Student: The target is a PH domain-containing protein from a Saprospiraceae bacterium.

Target sequence: MGDNLFPEYSEQFLEDADHEKKWLAIIQQRVEELLEKDPGLLFSHLYRLDVEESILQSILKNVSANQLPTAISEEIWKRQKARIMSRKNNPQGWILDSDF

Starting nanobody: QVQLVESGGGLVQPGGSLRLSCAASGSISRLLRTGWYRQAPGEQRESVASMFVGMPPQYADSVKGRFTISRDNAKNTVALQMNSLKPEDTAVYYCHAVEIAGLYRNDYWGQGTQVTVSS

Co-folded model of the target and the binder:
């Protein structure tokens, strides 16, 4: 199982809006391809990225089909950004009890 | 279009088991989400179990640990194994699926199968 289904975002470009936009565009194209070609691979990878099933259910219910790649890509970005921000803000520090 | 046909309902005593099956006319590998809903007399239809393709299932709290949803892509079916049945599980059970086809979301429902749990 490949762990690099999506390109990795470089931490040095965090809060660089142009890089974030370019990365999101690449992810959106990849998600769109997987939704058409192999949705099982997409969703199994979303599971490994810890994207919550309840969020995916809400997106599926509330987002039009042509906007689905965008909505899913935003969730992938949120997961990657959260992991980067956690390392940057708390490299050796406490994990709150709800996360630990 | 996708057609869903449920089978396996019936009358069973409390504590018994039933296995529901849902056959799909199209490939279930293209269905993003499949699941089971139920509707008891006088109640609104409620979600019982569901799964996105490629992800583990989710269950209503009232059935967790007793019911198991599964997919069989080779047989093109979705099943619901129901154990330790209670009178409160009495309902019509519906198979449900969601497909994304191009720019459109399609929802499909079966006609339902009756489950009655009574002594």
């Amino acid at each position: 199982m490949g762990d690099n289904l999506f390109p990795e975002y470089s931490e040095q470009f965090l809060e660089d809006a142009d890089h974030e936009k370019k990365w999101l565009a690449i992810i959106q194209q990849r998600v769109e391809e997987l939704l058409e070609k192999d949705p099982g691979l997409l969703f199994s990878h979303l599971y490994r990225l810890d994207v919550e099933e309840s969020i995916l259910q809400s997106i599926l219910k509330n987002v039009s089909a042509n906007q689905l790649p965008t909505a899913i890509s935003e969730e992938i970005w949120k997961r990657q950004k959260a992991r980067i921000m956690s390392r940057k803000n708390n490299p050796q520090g406490w994990i709150l009890d709800s996360d630990f | 279009q996708v057609q869903l046909v449920e089978s396996g309902g019936g009358l069973v005593q409390p504590g018994g088991s039933l296995r529901l099956s849902c056959a799909a006319s199209g490939s279930i590998s293209r269905l993003l989400r499949t699941g089971w809903y139920r509707q008891a007399p006088g109640e609104q239809r409620e979600s019982v179990a569901s799964m996105f393709v490629g992800m583990p299932p989710q269950y209503a709290d009232s059935v967790k640990g007793r019911f198991t949803i599964s997919r069989d892509n080779a047989k093109n079916t979705v099943a619901l194994q129901m154990n330790s049945l209670k009178p409160e599980d009495t309902a019509v059970y519906y198979c449900h699926a969601v497909e994304i086809a191009g720019l459109y979301r399609n929802d499909y429902w079966g006609q339902g199968t009756q489950v009655t749990v009574s002594s």

Tutor: The structures and outcomes here are all model predictions, and none has been checked by experiment.

Student: With residues numbered sequentially along each chain, the first step is F52->P in the binder's CDR2. What happens?

Tutor: Predicted affinity falls sharply. The phenylalanine lies against target F43, E53, L56, Q57 and L60, a largely hydrophobic patch of helical surface. With proline, the binder cannot be placed reliably. Losing the aromatic ring and constraining the backbone could both contribute. The starting sequence remains the working design.

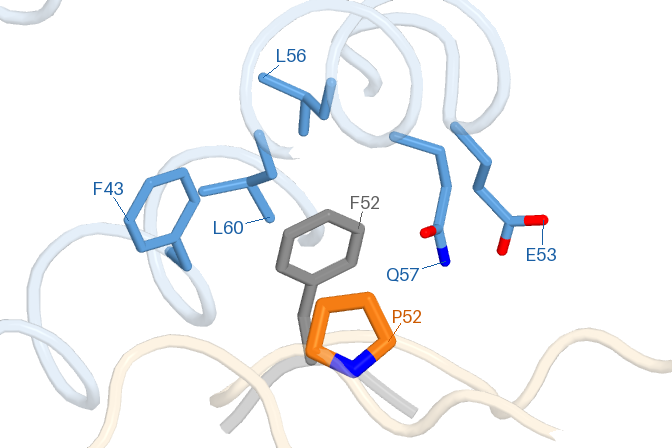
F52->P beside target F43, E53, L56, Q57 and L60, with the old side chain gray, the new one orange and target residues blue. Throughout, dashed lines are the polar contacts of just the one model drawn; a bond that most other predictions lack is treated as absent in the text.

Student: What about A101->L in CDR3?

Tutor: Predicted affinity is essentially unchanged, so alanine stays. Neither side chain makes a lasting contact with the target, which suggests that the added hydrophobic bulk has nothing to rest against.

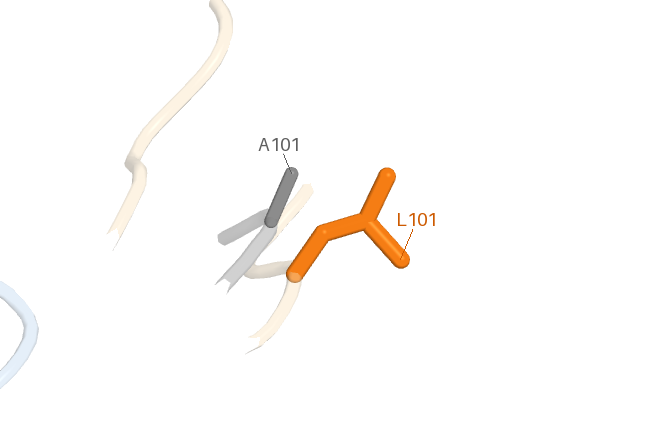
A101->L, with no target residue near enough to be drawn.

Student: And Y104->Q, in the same loop?

Tutor: Predicted affinity rises, and glutamine enters the working design. Both residues only graze target A65, so the differences lie elsewhere. Binder R30 gains a salt bridge with target E36, the backbone of binder G102 hydrogen-bonds to that same glutamate, and binder L103 settles against target E32. Binder I100 loses its packing with target A65. Removing the bulky ring may let the loop sit differently.

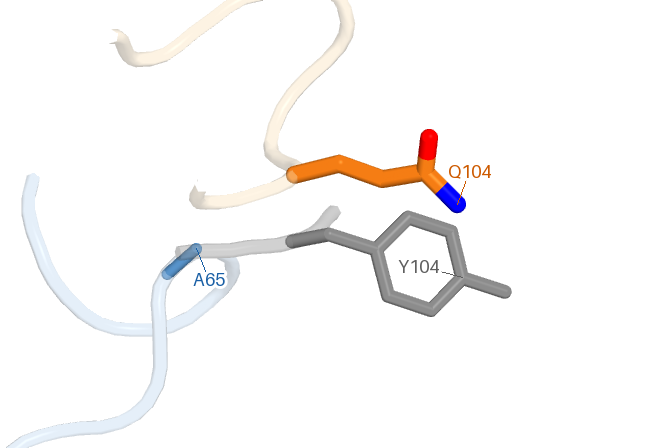
Y104->Q beside target A65.

Student: How does L32->N in CDR1 fare?

Tutor: It is predicted to bind far more weakly, and leucine stays. The leucine rests on target F43 and L60, whereas the variant has no dependable binding pose. Asparagine is similar in size but polar, and burying its amide against those nonpolar side chains is probably costly.

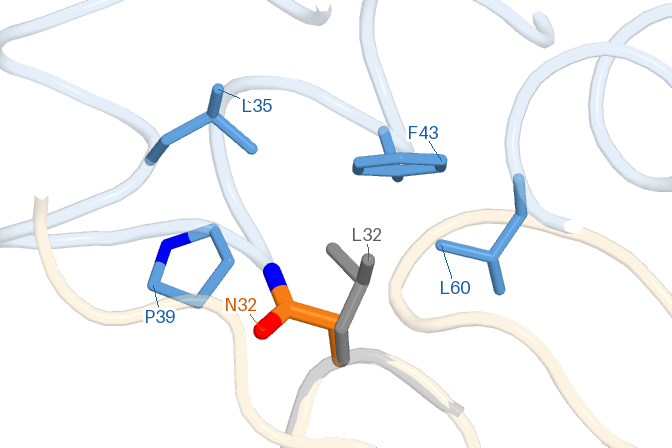
L32->N laid onto the earlier design's pose, with target L35, P39, F43 and L60.

Student: The next step returns to binder position 104 with Q104->K. What does that do?

Tutor: Predicted affinity increases, so lysine is carried forward. Like glutamine, it only brushes target A65, and the contacts don't explain the gain. A positive charge might suit a site containing target E32 and E36, but no salt bridge from the lysine appears.

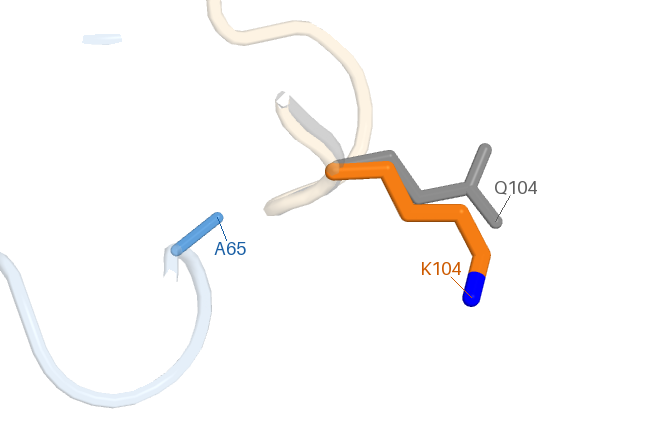
Q104->K beside target A65.

Student: What comes of G54->F in CDR2?

Tutor: The variant is far inferior by the score and is set aside. The glycine sits in light contact with target G40, F43, S44 and Y47. With phenylalanine, no reliable complex emerges. There is probably too little room for a ring where the loop passes so near the target.

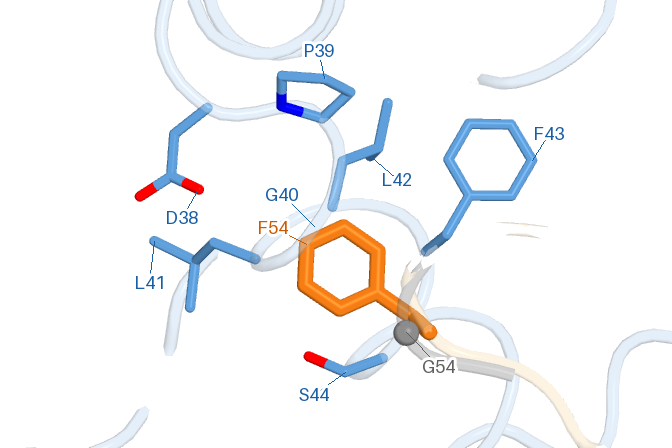
G54->F laid onto the earlier design's pose, with target D38, P39, G40, L41, L42, F43 and S44.

Student: Suppose the binder takes V53->S and P56->A together?

Tutor: Predicted affinity decreases steeply, and neither change is kept. In the working design, the valine covers target P39 and G40 while the proline leans on target Y47. The variant's placement is too uncertain to read contacts from. Serine gives up hydrophobic surface and alanine loosens the backbone, but this step cannot separate their effects.

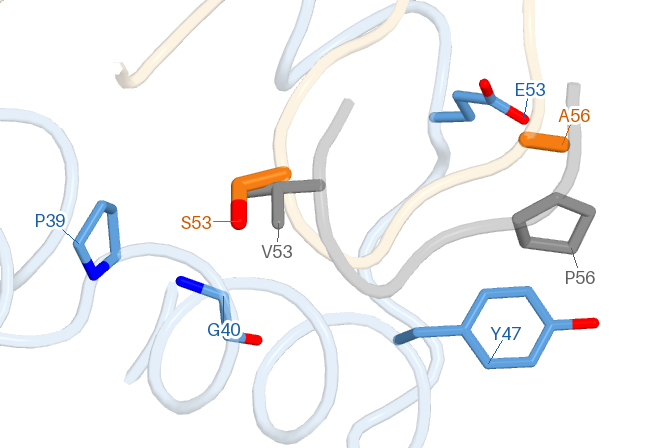
V53->S and P56->A with target P39, G40, Y47 and E53.

Student: R33->E reverses a charge in CDR1. What is the result?

Tutor: Predicted affinity holds about level, so arginine stays. It lies against target L60, while glutamate makes no consistent contact. CDR2 also shifts: binder V53 gains target F43, binder M55 trades target Y47 for Q57 and L60, and binder F52 loses target F43 and L56. The arginine's contact seems dispensable, or perhaps the rearrangement compensates.

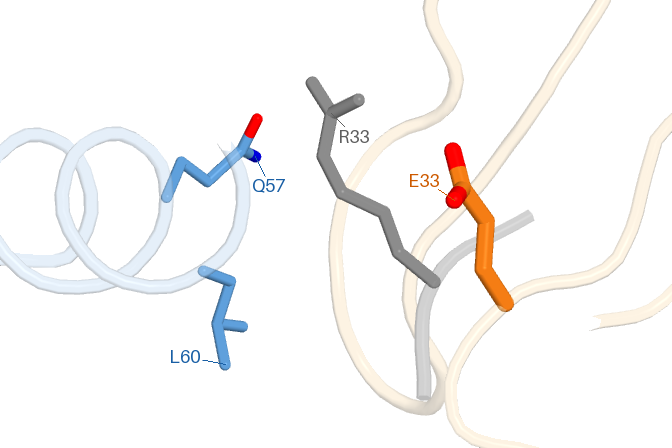
R33->E with target Q57 and L60.

Student: What about L32->Y with R33->T in that loop?

Tutor: The pair is predicted to bind much more weakly and is dropped. Tyrosine retains the leucine's contacts with target F43 and L60, adds L35 and P39, and hydrogen-bonds to the L35 backbone. Threonine only skims target Q57 and L60. Elsewhere, binder V53 and I100 gain some packing, but binder G102 loses its hydrogen bond to target E36, and binder L103 leaves target E32 and P69. Those CDR3 losses may outweigh the local gains, though neither change can be blamed alone.

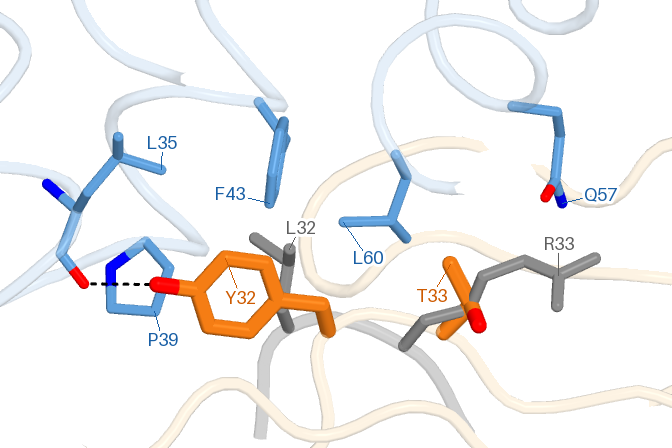
L32->Y and R33->T with target L35, P39, F43, Q57 and L60.

Student: And G54->V, back in CDR2?

Tutor: Predicted affinity falls a long way, so glycine remains. Its close approach to target G40, F43, S44 and Y47 again gives way to an uncertain pose. Since valine and phenylalanine both fare badly, this position probably needs either minimal bulk or a backbone shape that glycine adopts most easily.

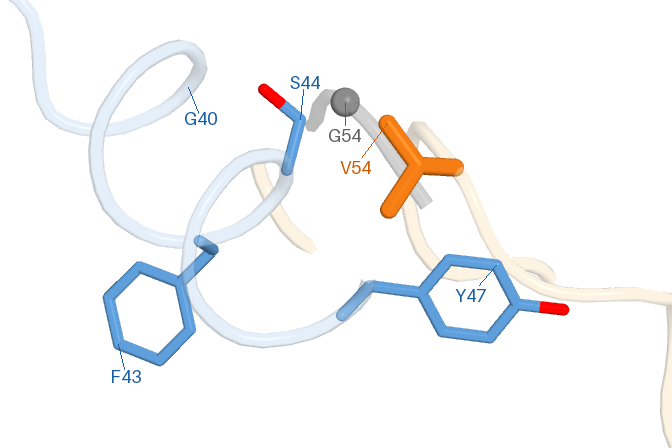
G54->V with target G40, F43, S44 and Y47.

Student: How does the binder respond to R30->S in CDR1 plus L103->Y in CDR3?

Tutor: It is greatly inferior by the score, and the working design stands. At this stage the arginine only grazes target E36, K37 and P39, and serine has no stable contact. The leucine spans target E32, N66 and P69, of which tyrosine keeps only P69. Binder R105 gains packing with target L60, but binder G102 loses its backbone hydrogen bond to target E36. The larger ring may unseat CDR3, although losing the arginine could matter too.

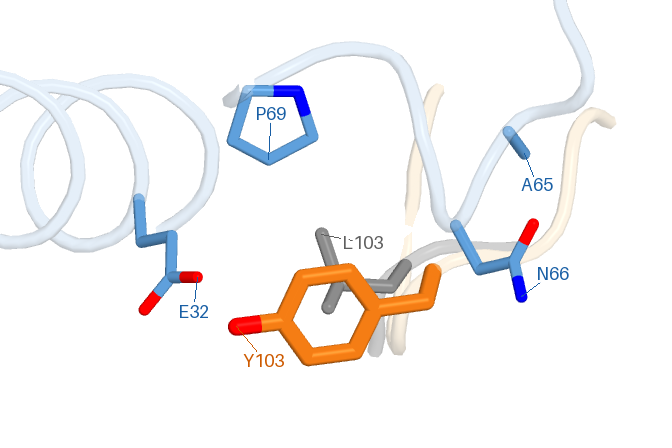
L103->Y with target E32, A65, N66 and P69.

Student: What does the binder change R30->P do by itself?

Tutor: Predicted affinity decreases, and arginine is retained. The new proline nestles against target P39, but the light contacts with target E36 and K37 disappear. A positive charge near that glutamate may be useful, or proline may strain CDR1.

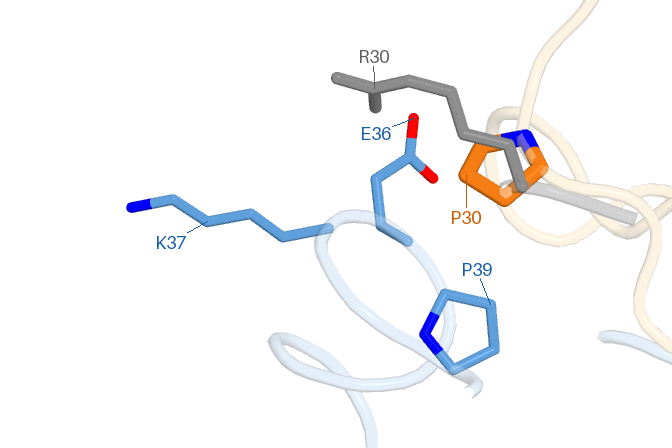
R30->P with target E36, K37 and P39.

Student: Next come M55->L and P56->T together in CDR2. How do they fare?

Tutor: This variant is predicted to bind more tightly and becomes the working design. Leucine keeps the methionine's contacts with target F43, E53 and L56, and exchanges Y47 for Q57. Where proline leans on target Y47, threonine makes backbone hydrogen bonds to target E53 and Q57, and its side chain also bonds to E53. Binder V53 gains target F43, while binder F52 gains target K61 and loses F43, L56 and Q57.

Replacing proline frees a backbone NH, and threonine adds a hydroxyl, both plausibly suited to this polar edge of the patch. Still, the gain belongs to the pair, since neither change appears alone.

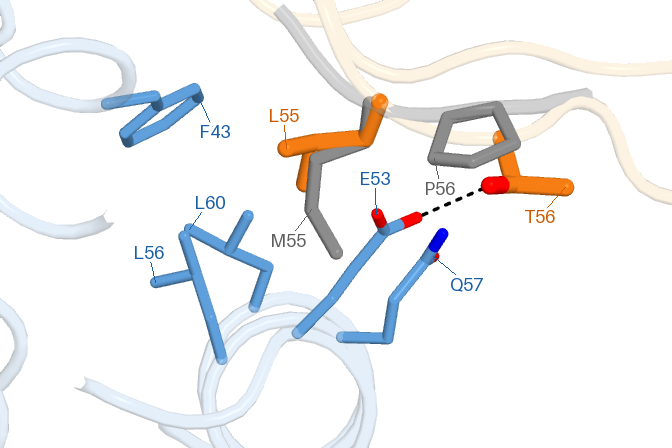
M55->L and P56->T, with the old binder laid onto the new pose, beside target F43, E53, L56, Q57 and L60.

Student: What follows from L103->V in CDR3?

Tutor: The two designs are comparable by the score, so leucine stays. Valine keeps the packing with target E32 and N66, loses P69, and adds a backbone-to-backbone hydrogen bond with N66. A smaller aliphatic residue seems acceptable here, perhaps because the new bond offsets the lost packing.

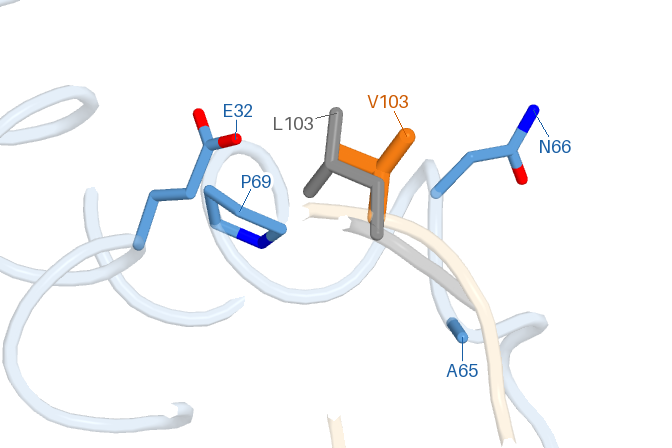
L103->V with target E32, A65, N66 and P69.

Student: And A101->L combined with G102->S in the same loop?

Tutor: Predicted affinity hardly moves, and neither is adopted. Leucine now rests against target E36, which alanine only brushes, and serine preserves the glycine's backbone hydrogen bond to that residue. A bond made by the backbone can survive a new side chain, while leucine probably gains little from lying against a charged glutamate.

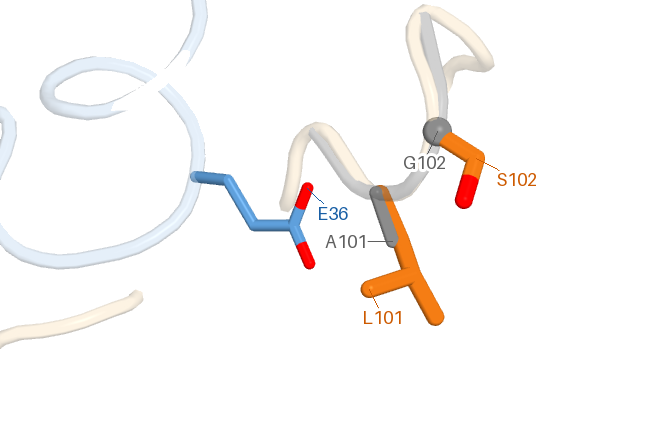
A101->L and G102->S beside target E36.

Student: What about E99->R, also in CDR3?

Tutor: Predicted affinity stays about the same, so the change is not taken up. The glutamate has no lasting target contact, and arginine just reaches target E36 without forming a salt bridge. Binder A101 gains packing with that residue, while binder R30 loses a hydrogen bond to its backbone. These small shifts may cancel.

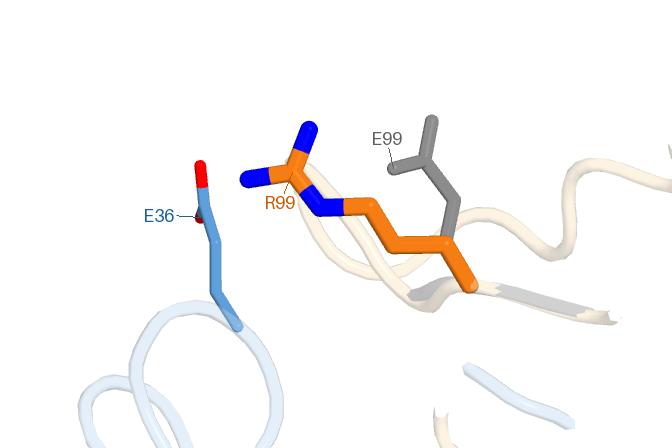
E99->R beside target E36.

Student: Which design comes out best overall?

Tutor: The one carrying M55->L, P56->T and Y104->K, the last reached by way of glutamine. It is predicted to bind far more tightly than the start, and its interface is modelled with confidence.

Final sequence: QVQLVESGGGLVQPGGSLRLSCAASGSISRLLRTGWYRQAPGEQRESVASMFVGLTPQYADSVKGRFTISRDNAKNTVALQMNSLKPEDTAVYYCHAVEIAGLKRNDYWGQGTQVTVSS

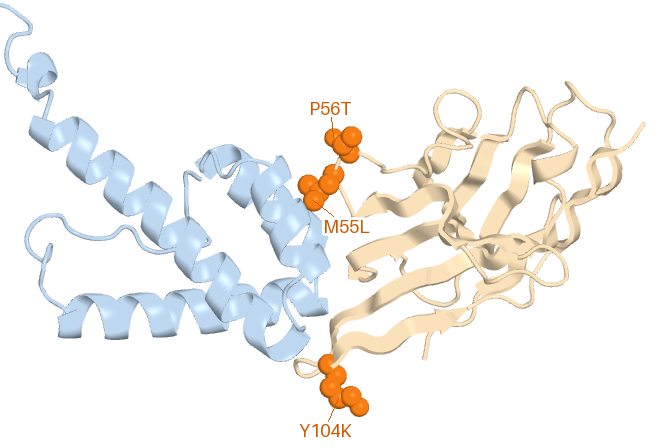
The whole final complex, with the target pale blue, the binder pale orange and side chains that differ from the start as orange spheres.

Student: So what does this target want from a binder?

Tutor: The predictions favor a hydrophobic center with hydrogen bonds at its edges. In the center, binder L32, V53 and L55 gather around target F43, and the ring of binder F52 lies on target L60 and K61. At one edge, binder T56, favored together with L55, offers its backbone and hydroxyl to the target's E53 and Q57 region. At the other, binder R30 and the G102 backbone hydrogen-bond to target E36, while leucine or valine at binder position 103 meets target E32 and N66. At binder position 104, lysine is favored over glutamine, and glutamine over tyrosine, despite little direct contact.

On the binder, the predictions argue against adding bulk at G54, putting proline at 30 or 52, and replacing L32 with polar asparagine. They also disfavor V53->S with P56->A, L32->Y with R33->T, and R30->S with L103->Y, though only as pairs. The last two both cost CDR3 its contacts with target E32 and E36, which suggests preserving that edge whenever another part of the interface is changed.